# Side-chain swaps in an antibody against a Blautia HPr domain

The target, an HPr domain-containing protein from Blautia: MKKQTITISDLEKSCKHPFSELVGTACRFQSKILLSCGETQINAKSIMGVMAFNLSPGTSIDIIAEGPDEDMAVKAIEAFLLCR

The starting antibody Fv, with heavy (HC) and light (LC) chains each numbered sequentially: VH: QVQLVQSGAEVKKPGASVKVSCKASGYTFTDDVLSWVRQAPGQGIEWMGWISPRFGESNYAQKVQGRVTMTTDRSTSTAYMDLRSLRSDDTAVYYCARIVLGKNPGEPAVWYIDVWGQGTTVTVSS VL: DVVMTQSPLSLPVTLGQPASISCRSSQSLLDINGNNRLNWFQQRPGQSPRRLIYKASTRFSGVPDRFSGSGSGTDFTLKISRVEAEDVGFYYCMQMIEEPLTFGGGTKVEIK

All structures and binding effects here are computed, not measured.

## 1. HC Val33 and HC Lys103

Claim: with tyrosine in place of HC Val33 and proline in place of HC Lys103, the variant binds better than the starting design, our first baseline. Agree or disagree?

Prediction: Disagree; it binds far worse. Val33 in CDR-H1 rests against target Met51, while Lys103 in CDR-H3 only grazes target Asn54. The variant cannot be placed reliably on the target. Tyrosine may crowd the methionine, or proline may distort its loop.

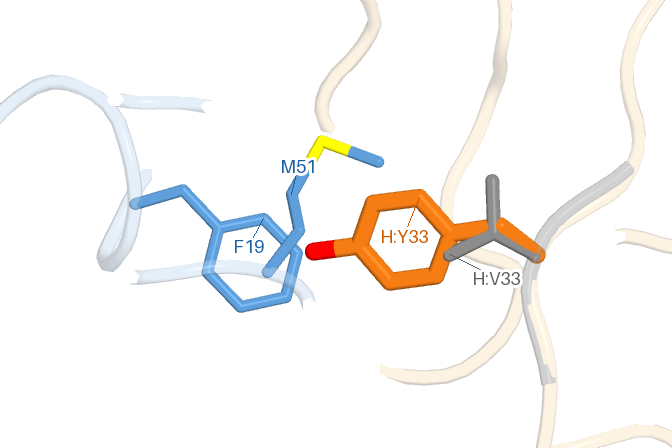
Tyrosine (new, orange) in place of HC Val33 (old, gray), overlaid on the baseline pose with target Phe19 and Met51 (blue). Only one of the repeated predictions is pictured each time, with dashes for its possible hydrogen bonds; some don't hold up in repeat predictions, and the text doesn't count them.

## 2. HC Glu57 and LC Ile32

What's the verdict on asparagine in place of HC Glu57 and histidine in place of LC Ile32?

Prediction: Unfavourable, with weaker binding. Glu57 in CDR-H2 hydrogen-bonds to the backbone of target Phe19 and Ser20 and to the serine's side chain. Ile32 in CDR-L1 lies against target Gln41 and Ile42. No dependable pose emerges, and either swap could be responsible.

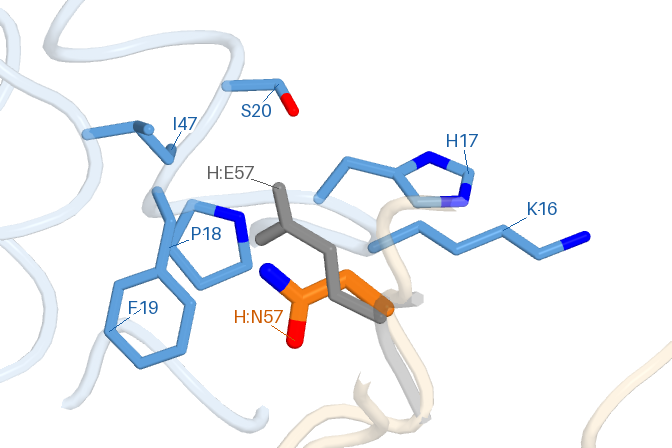
Asparagine in place of HC Glu57, overlaid on the baseline pose with target His17, Phe19 and Ser20.

## 3. HC Phe55 and HC Lys103

Is binding enhanced by leucine in place of HC Phe55 and glutamate in place of HC Lys103?

Prediction: No, greatly diminished. Phe55 in CDR-H2 nestles among target Leu11, Glu12, Pro18 and Phe19. Leucine may cover this patch less well than a ring, but the variant's pose is uncertain and the charge reversal at HC 103 could also matter.

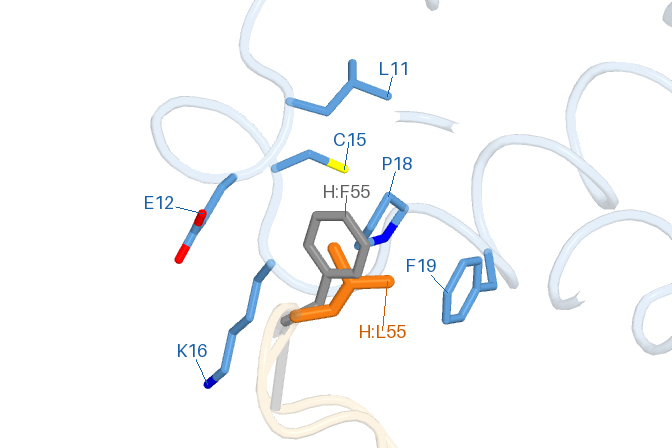
Leucine in place of HC Phe55, overlaid on the baseline pose with target Leu11, Glu12, Pro18 and Phe19.

## 4. HC Arg54

Is serine in place of HC Arg54 deleterious to binding?

Prediction: Yes, severely. Arg54 in CDR-H2 lies against target Glu12 and hydrogen-bonds to the backbone of target Leu55. This single swap leaves no reliable pose, suggesting that the site needs arginine's reach and its positive charge beside the glutamate.

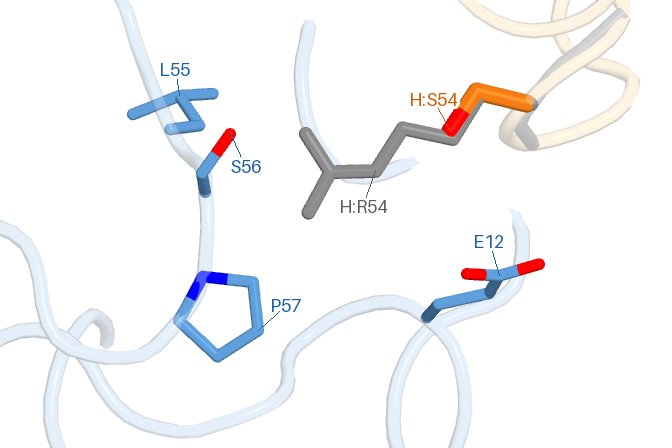
Serine in place of HC Arg54, overlaid on the baseline pose with target Glu12 and Leu55.

## 5. HC Leu101 and HC Ala109

Claim: tyrosine in place of HC Leu101 and leucine in place of HC Ala109 make a better binder than the baseline. Agree or disagree?

Prediction: Disagree; it's about equal. In CDR-H3, Leu101 meets target Met51, whereas tyrosine meets target Ala52 and Phe53 and hydrogen-bonds to the latter's backbone. HC 109 only skims target Thr40 either way. One set of contacts seems to offset another, and neither swap is kept.

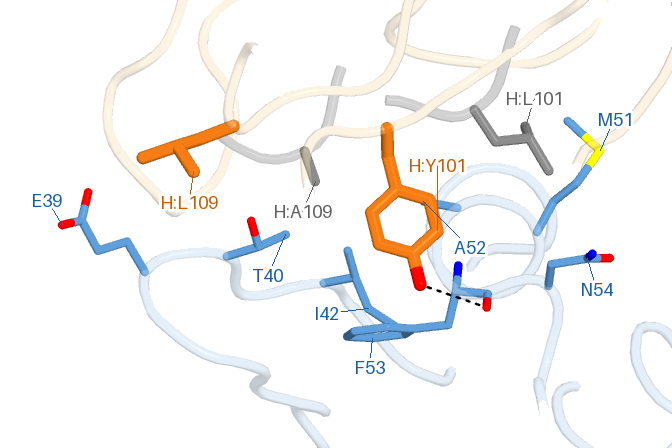
Tyrosine in place of HC Leu101 and leucine in place of HC Ala109, with target Thr40, Met51, Ala52 and Phe53.

## 6. HC Val33 and LC Glu99

What's the verdict on isoleucine in place of HC Val33 and leucine in place of LC Glu99?

Prediction: Favourable; binding improves, and this variant becomes the baseline. HC 33 still meets target Met51, and LC 99 in CDR-L3 still meets target Ile47 and Met48. Leucine plausibly suits these nonpolar helix residues better than a charged glutamate, and isoleucine may fit more snugly, though neither swap is tested alone. Elsewhere, HC Asp31 gains a backbone hydrogen bond to target Asn54, and HC Leu101 loses contact with target Met51.

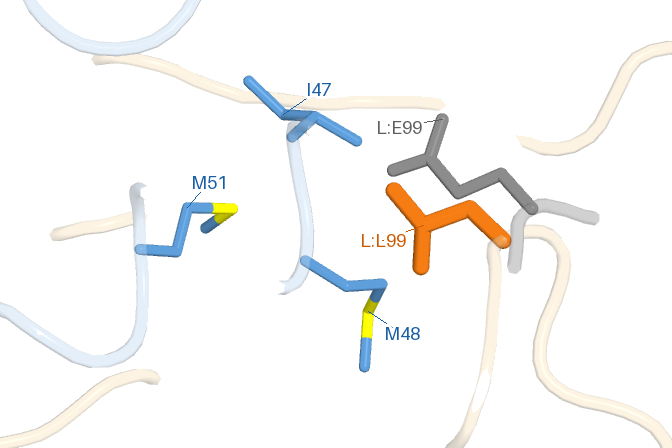
Leucine in place of LC Glu99, with target Ile47, Met48 and Met51.

## 7. HC Pro108

Is binding enhanced by tyrosine in place of HC Pro108?

Prediction: No, essentially unaltered. Pro108 in CDR-H3 touches target Glu39, while tyrosine spreads over target Cys37, Thr40, Phe53 and Thr59. However, HC Ala109 loses its backbone hydrogen bond to target Thr40, and HC Trp111 leaves target Met51. Gains and losses may cancel, and the baseline stands.

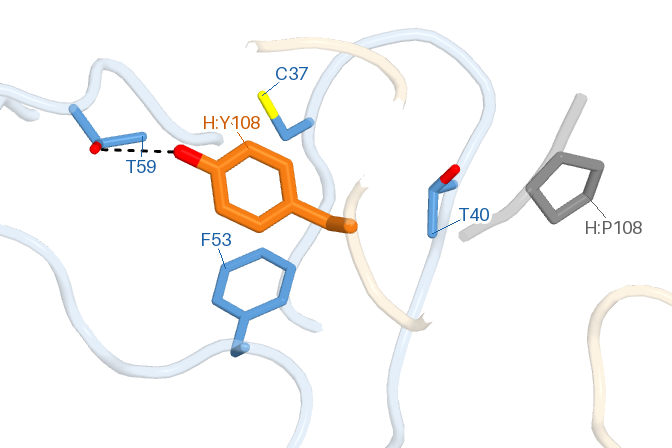
Tyrosine in place of HC Pro108, with the baseline overlaid on the new pose beside target Cys37, Thr40, Phe53 and Thr59.

## 8. HC Trp50 and HC Asn59

Is arginine in place of HC Trp50, together with tryptophan in place of HC Asn59, deleterious to binding?

Prediction: Yes, strongly. In CDR-H2, Trp50 covers target Met48 and Met51, and Asn59 brushes target Ser20, Ile47 and Met51. The variant has no trustworthy pose. A charge against the methionines or excess bulk nearby could each explain the loss.

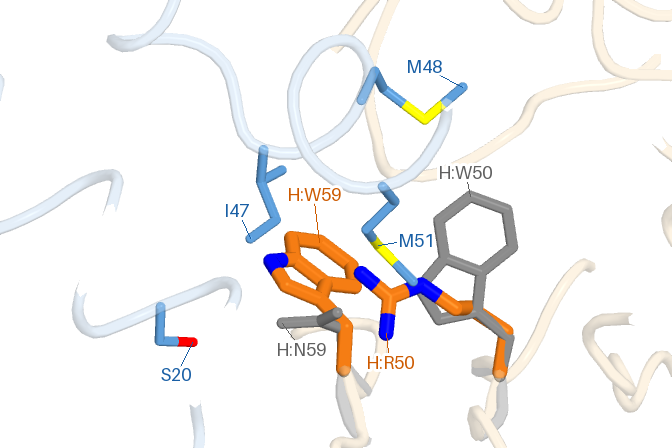
Arginine in place of HC Trp50 and tryptophan in place of HC Asn59, overlaid on the baseline pose with target Ser20, Ile47, Met48 and Met51.

## 9. HC Glu57 and HC Pro108

Claim: serine in place of HC Glu57 and lysine in place of HC Pro108 make a better binder than the baseline. Agree or disagree?

Prediction: Disagree; it binds far worse. Serine is probably too short to reproduce glutamate's hydrogen bonds to target Phe19 and Ser20. With the pose unresolved, the effect of lysine, where proline touches target Glu39, is unknown.

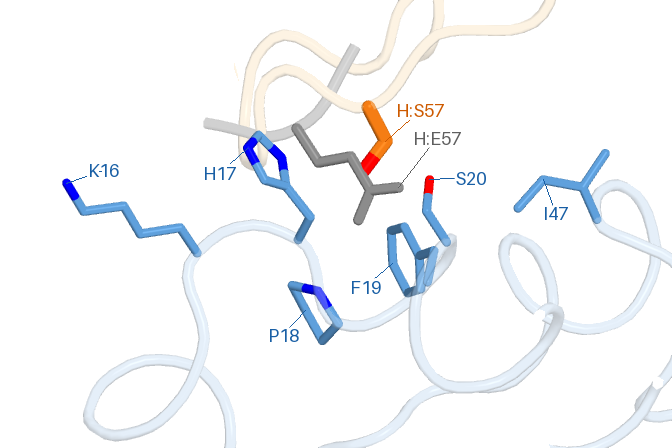
Serine in place of HC Glu57, with target His17, Phe19 and Ser20.

## 10. HC Arg54

What's the verdict on tyrosine in place of HC Arg54?

Prediction: Unfavourable, with much weaker binding. In this baseline, arginine hydrogen-bonds to the backbone of target Asn54. Tyrosine finds no lasting partner, the pose shifts, and HC Phe55 loses target Leu11 and Leu55. Since serine also fares badly, arginine's charge and flexible reach seem to matter more than bulk.

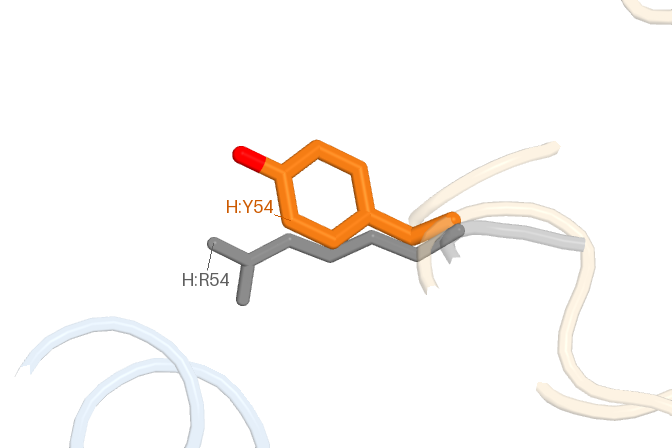
Tyrosine in place of HC Arg54, with the baseline overlaid on the new pose and no target residue near enough to draw.

## 11. HC Glu57 and HC Trp111

Is binding enhanced by tyrosine in place of both HC Glu57 and HC Trp111?

Prediction: No, sharply diminished. Trp111 in CDR-H3 sits against target Met51 and Ala52, so the variant shrinks a hydrophobic ring while also removing the carboxylate that holds target Phe19 and Ser20. No convincing pose results, and the two effects cannot be separated here.

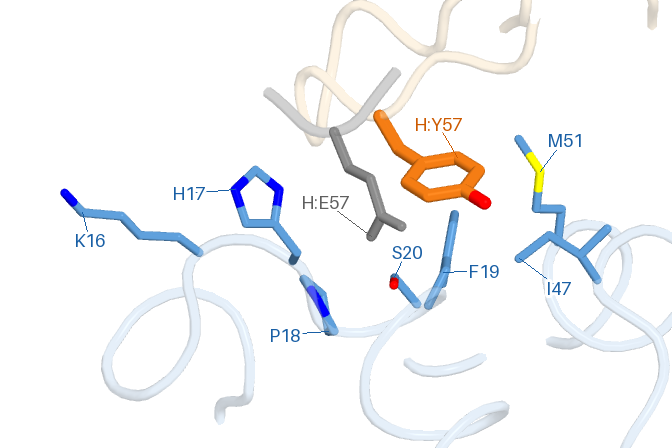
Tyrosine in place of HC Glu57, with target His17, Phe19, Ser20 and Met51.

## 12. HC Ile33

Is proline in place of HC Ile33 deleterious to binding?

Prediction: Yes, deleterious. Isoleucine presses against target Met51, which proline scarcely reaches. Contacts with target Glu39, Thr40 and Gln41 are also lost, although HC Thr30 gains a backbone hydrogen bond to target Asn54. Proline's compact, rigid ring probably both reduces packing and alters CDR-H1.

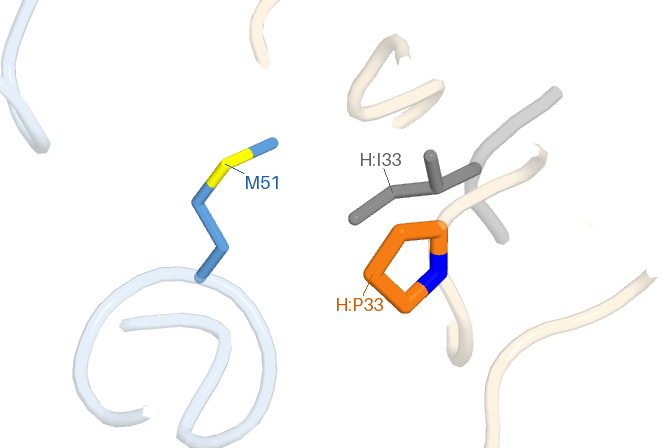
Proline in place of HC Ile33, with target Met51.

## 13. HC Val110

Claim: glutamate in place of HC Val110 makes a better binder than the baseline. Agree or disagree?

Prediction: Agree, it binds better and becomes the baseline. Direct contacts do not explain this, since valine has no consistent partner and glutamate only grazes target Ala52. CDR-H3 may settle differently: HC Leu101 regains target Met51, HC Trp111 reaches target Gly49, and HC Glu107 forms a backbone hydrogen bond to target Thr40. Some contacts with target Glu39, Asn54 and Leu55 are lost in exchange.

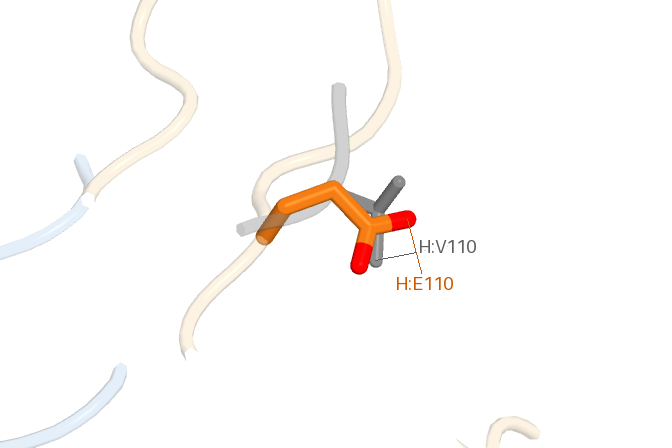
Glutamate in place of HC Val110, with no target residue near enough to draw.

## 14. HC Glu57

What's the verdict on tyrosine in place of HC Glu57 by itself?

Prediction: Unfavourable, with far weaker binding. Tyrosine lies against target Ser20, Ile47 and Met51 but makes none of glutamate's hydrogen bonds, and LC Leu101 loses target Met48. Target Phe19 and Ser20 sit near the start of a helix, where free backbone NH groups typically welcome a carboxylate. That would fit the poor showing of the asparagine and serine variants too.

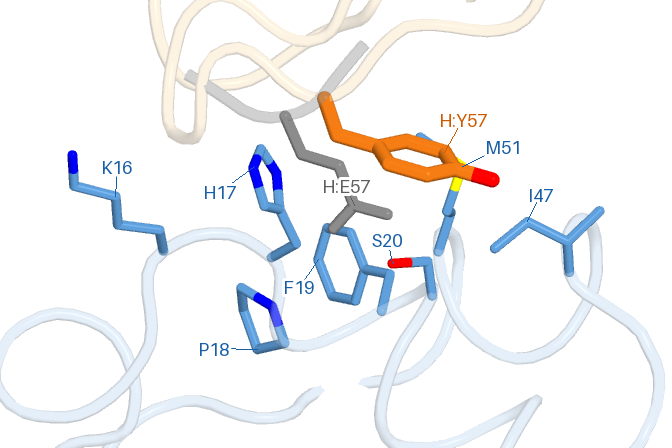
Tyrosine in place of HC Glu57, with target Phe19, Ser20, Ile47 and Met51.

## 15. HC Phe55 and HC Pro108

Is binding enhanced by alanine in place of HC Phe55 and serine in place of HC Pro108?

Prediction: No, diminished. Alanine keeps target Pro18 and Phe19 but no longer reaches target Glu12, and LC Leu101 loses target Met48. HC 108 only brushes target Thr40 before and after. The missing ring is a plausible cause, though serine may also loosen CDR-H3.

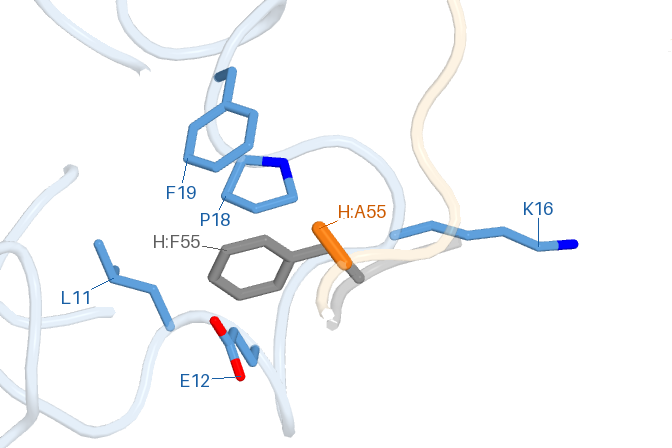
Alanine in place of HC Phe55, with target Glu12, Pro18 and Phe19.

## 16. HC Ser52

Is leucine in place of HC Ser52 deleterious to binding?

Prediction: Yes, deleterious. Ser52 in CDR-H2 hardly meets target Phe19, whereas leucine packs against both target Phe19 and Met51. Yet LC Leu99 and LC Leu101 both lose target Met48, suggesting that the extra bulk nudges the target away from the light chain.

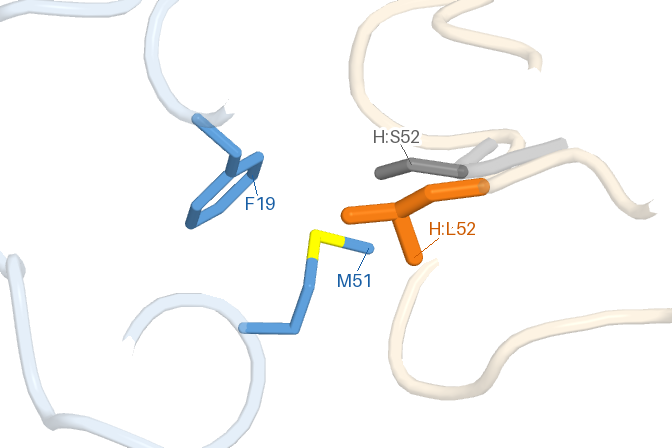
Leucine in place of HC Ser52, with target Phe19 and Met51.

## 17. HC Lys103 and HC Trp111

Claim: leucine in place of HC Lys103 and tyrosine in place of HC Trp111 make a better binder than the baseline. Agree or disagree?

Prediction: Disagree; it binds worse. HC 103 trades target Ala52 and Asn54 for Thr40 and Phe53. The smaller ring at HC 111 keeps target Met48 and Ala52 but loses Gly49, and HC Leu101 leaves target Met51. New contacts between HC Ala109 and target Thr40 apparently fail to compensate, and either swap may be responsible.

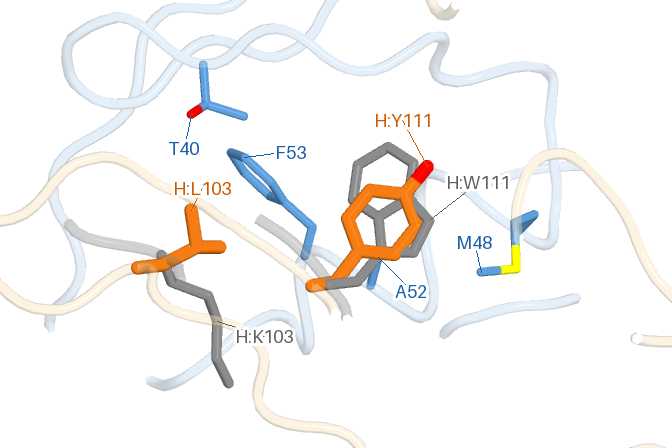
Leucine in place of HC Lys103 and tyrosine in place of HC Trp111, with the baseline overlaid on the new pose beside target Thr40, Met48, Ala52 and Phe53.

## What the predictions favour

The best design is variant 13, with isoleucine in place of HC Val33, glutamate in place of HC Val110 and leucine in place of LC Glu99. It is predicted to bind far better than the start, and its interface is modelled with moderate confidence.

Its sequence: VH: QVQLVQSGAEVKKPGASVKVSCKASGYTFTDDILSWVRQAPGQGIEWMGWISPRFGESNYAQKVQGRVTMTTDRSTSTAYMDLRSLRSDDTAVYYCARIVLGKNPGEPAEWYIDVWGQGTTVTVSS VL: DVVMTQSPLSLPVTLGQPASISCRSSQSLLDINGNNRLNWFQQRPGQSPRRLIYKASTRFSGVPDRFSGSGSGTDFTLKISRVEAEDVGFYYCMQMIELPLTFGGGTKVEIK

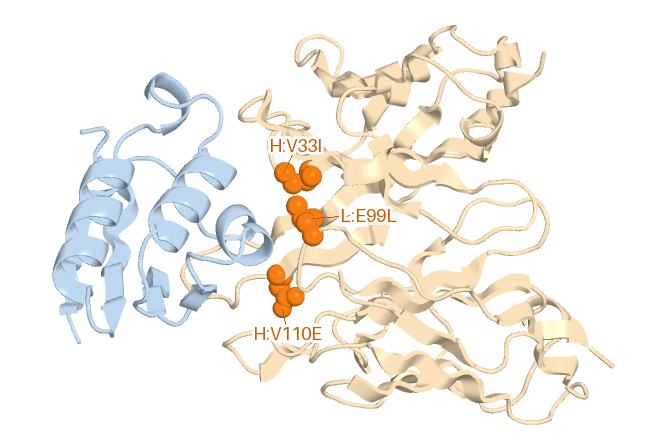
The final complex, with the target pale blue, the binder pale orange and side chains that differ from the start as orange spheres.

In CDR-H2, the predictions favour two charged anchors: HC Glu57, hydrogen-bonded to target Phe19 and Ser20, and HC Arg54, which joins framework HC Arg74 in forming salt bridges with target Glu12. Between the anchors, HC 55 appears to need an aromatic ring.

Against the target helix bearing Ile47, Met48, Met51 and Ala52, they favour nonpolar side chains: isoleucine at HC 33, leucine at LC 99, and tryptophan at HC 50 and HC 111, though most of this evidence comes from paired swaps. Glutamate is favoured at HC 110, probably for an indirect effect on its loop, while HC 101, 108 and 109 tolerate larger residues without clear gain.

The swaps to avoid are those that replace either anchor, shrink the aromatic rings, put proline at HC 33 or add bulk at HC 52. In these models, new packing brings no benefit when it costs established hydrogen bonds or the light chain's hold on target Met48.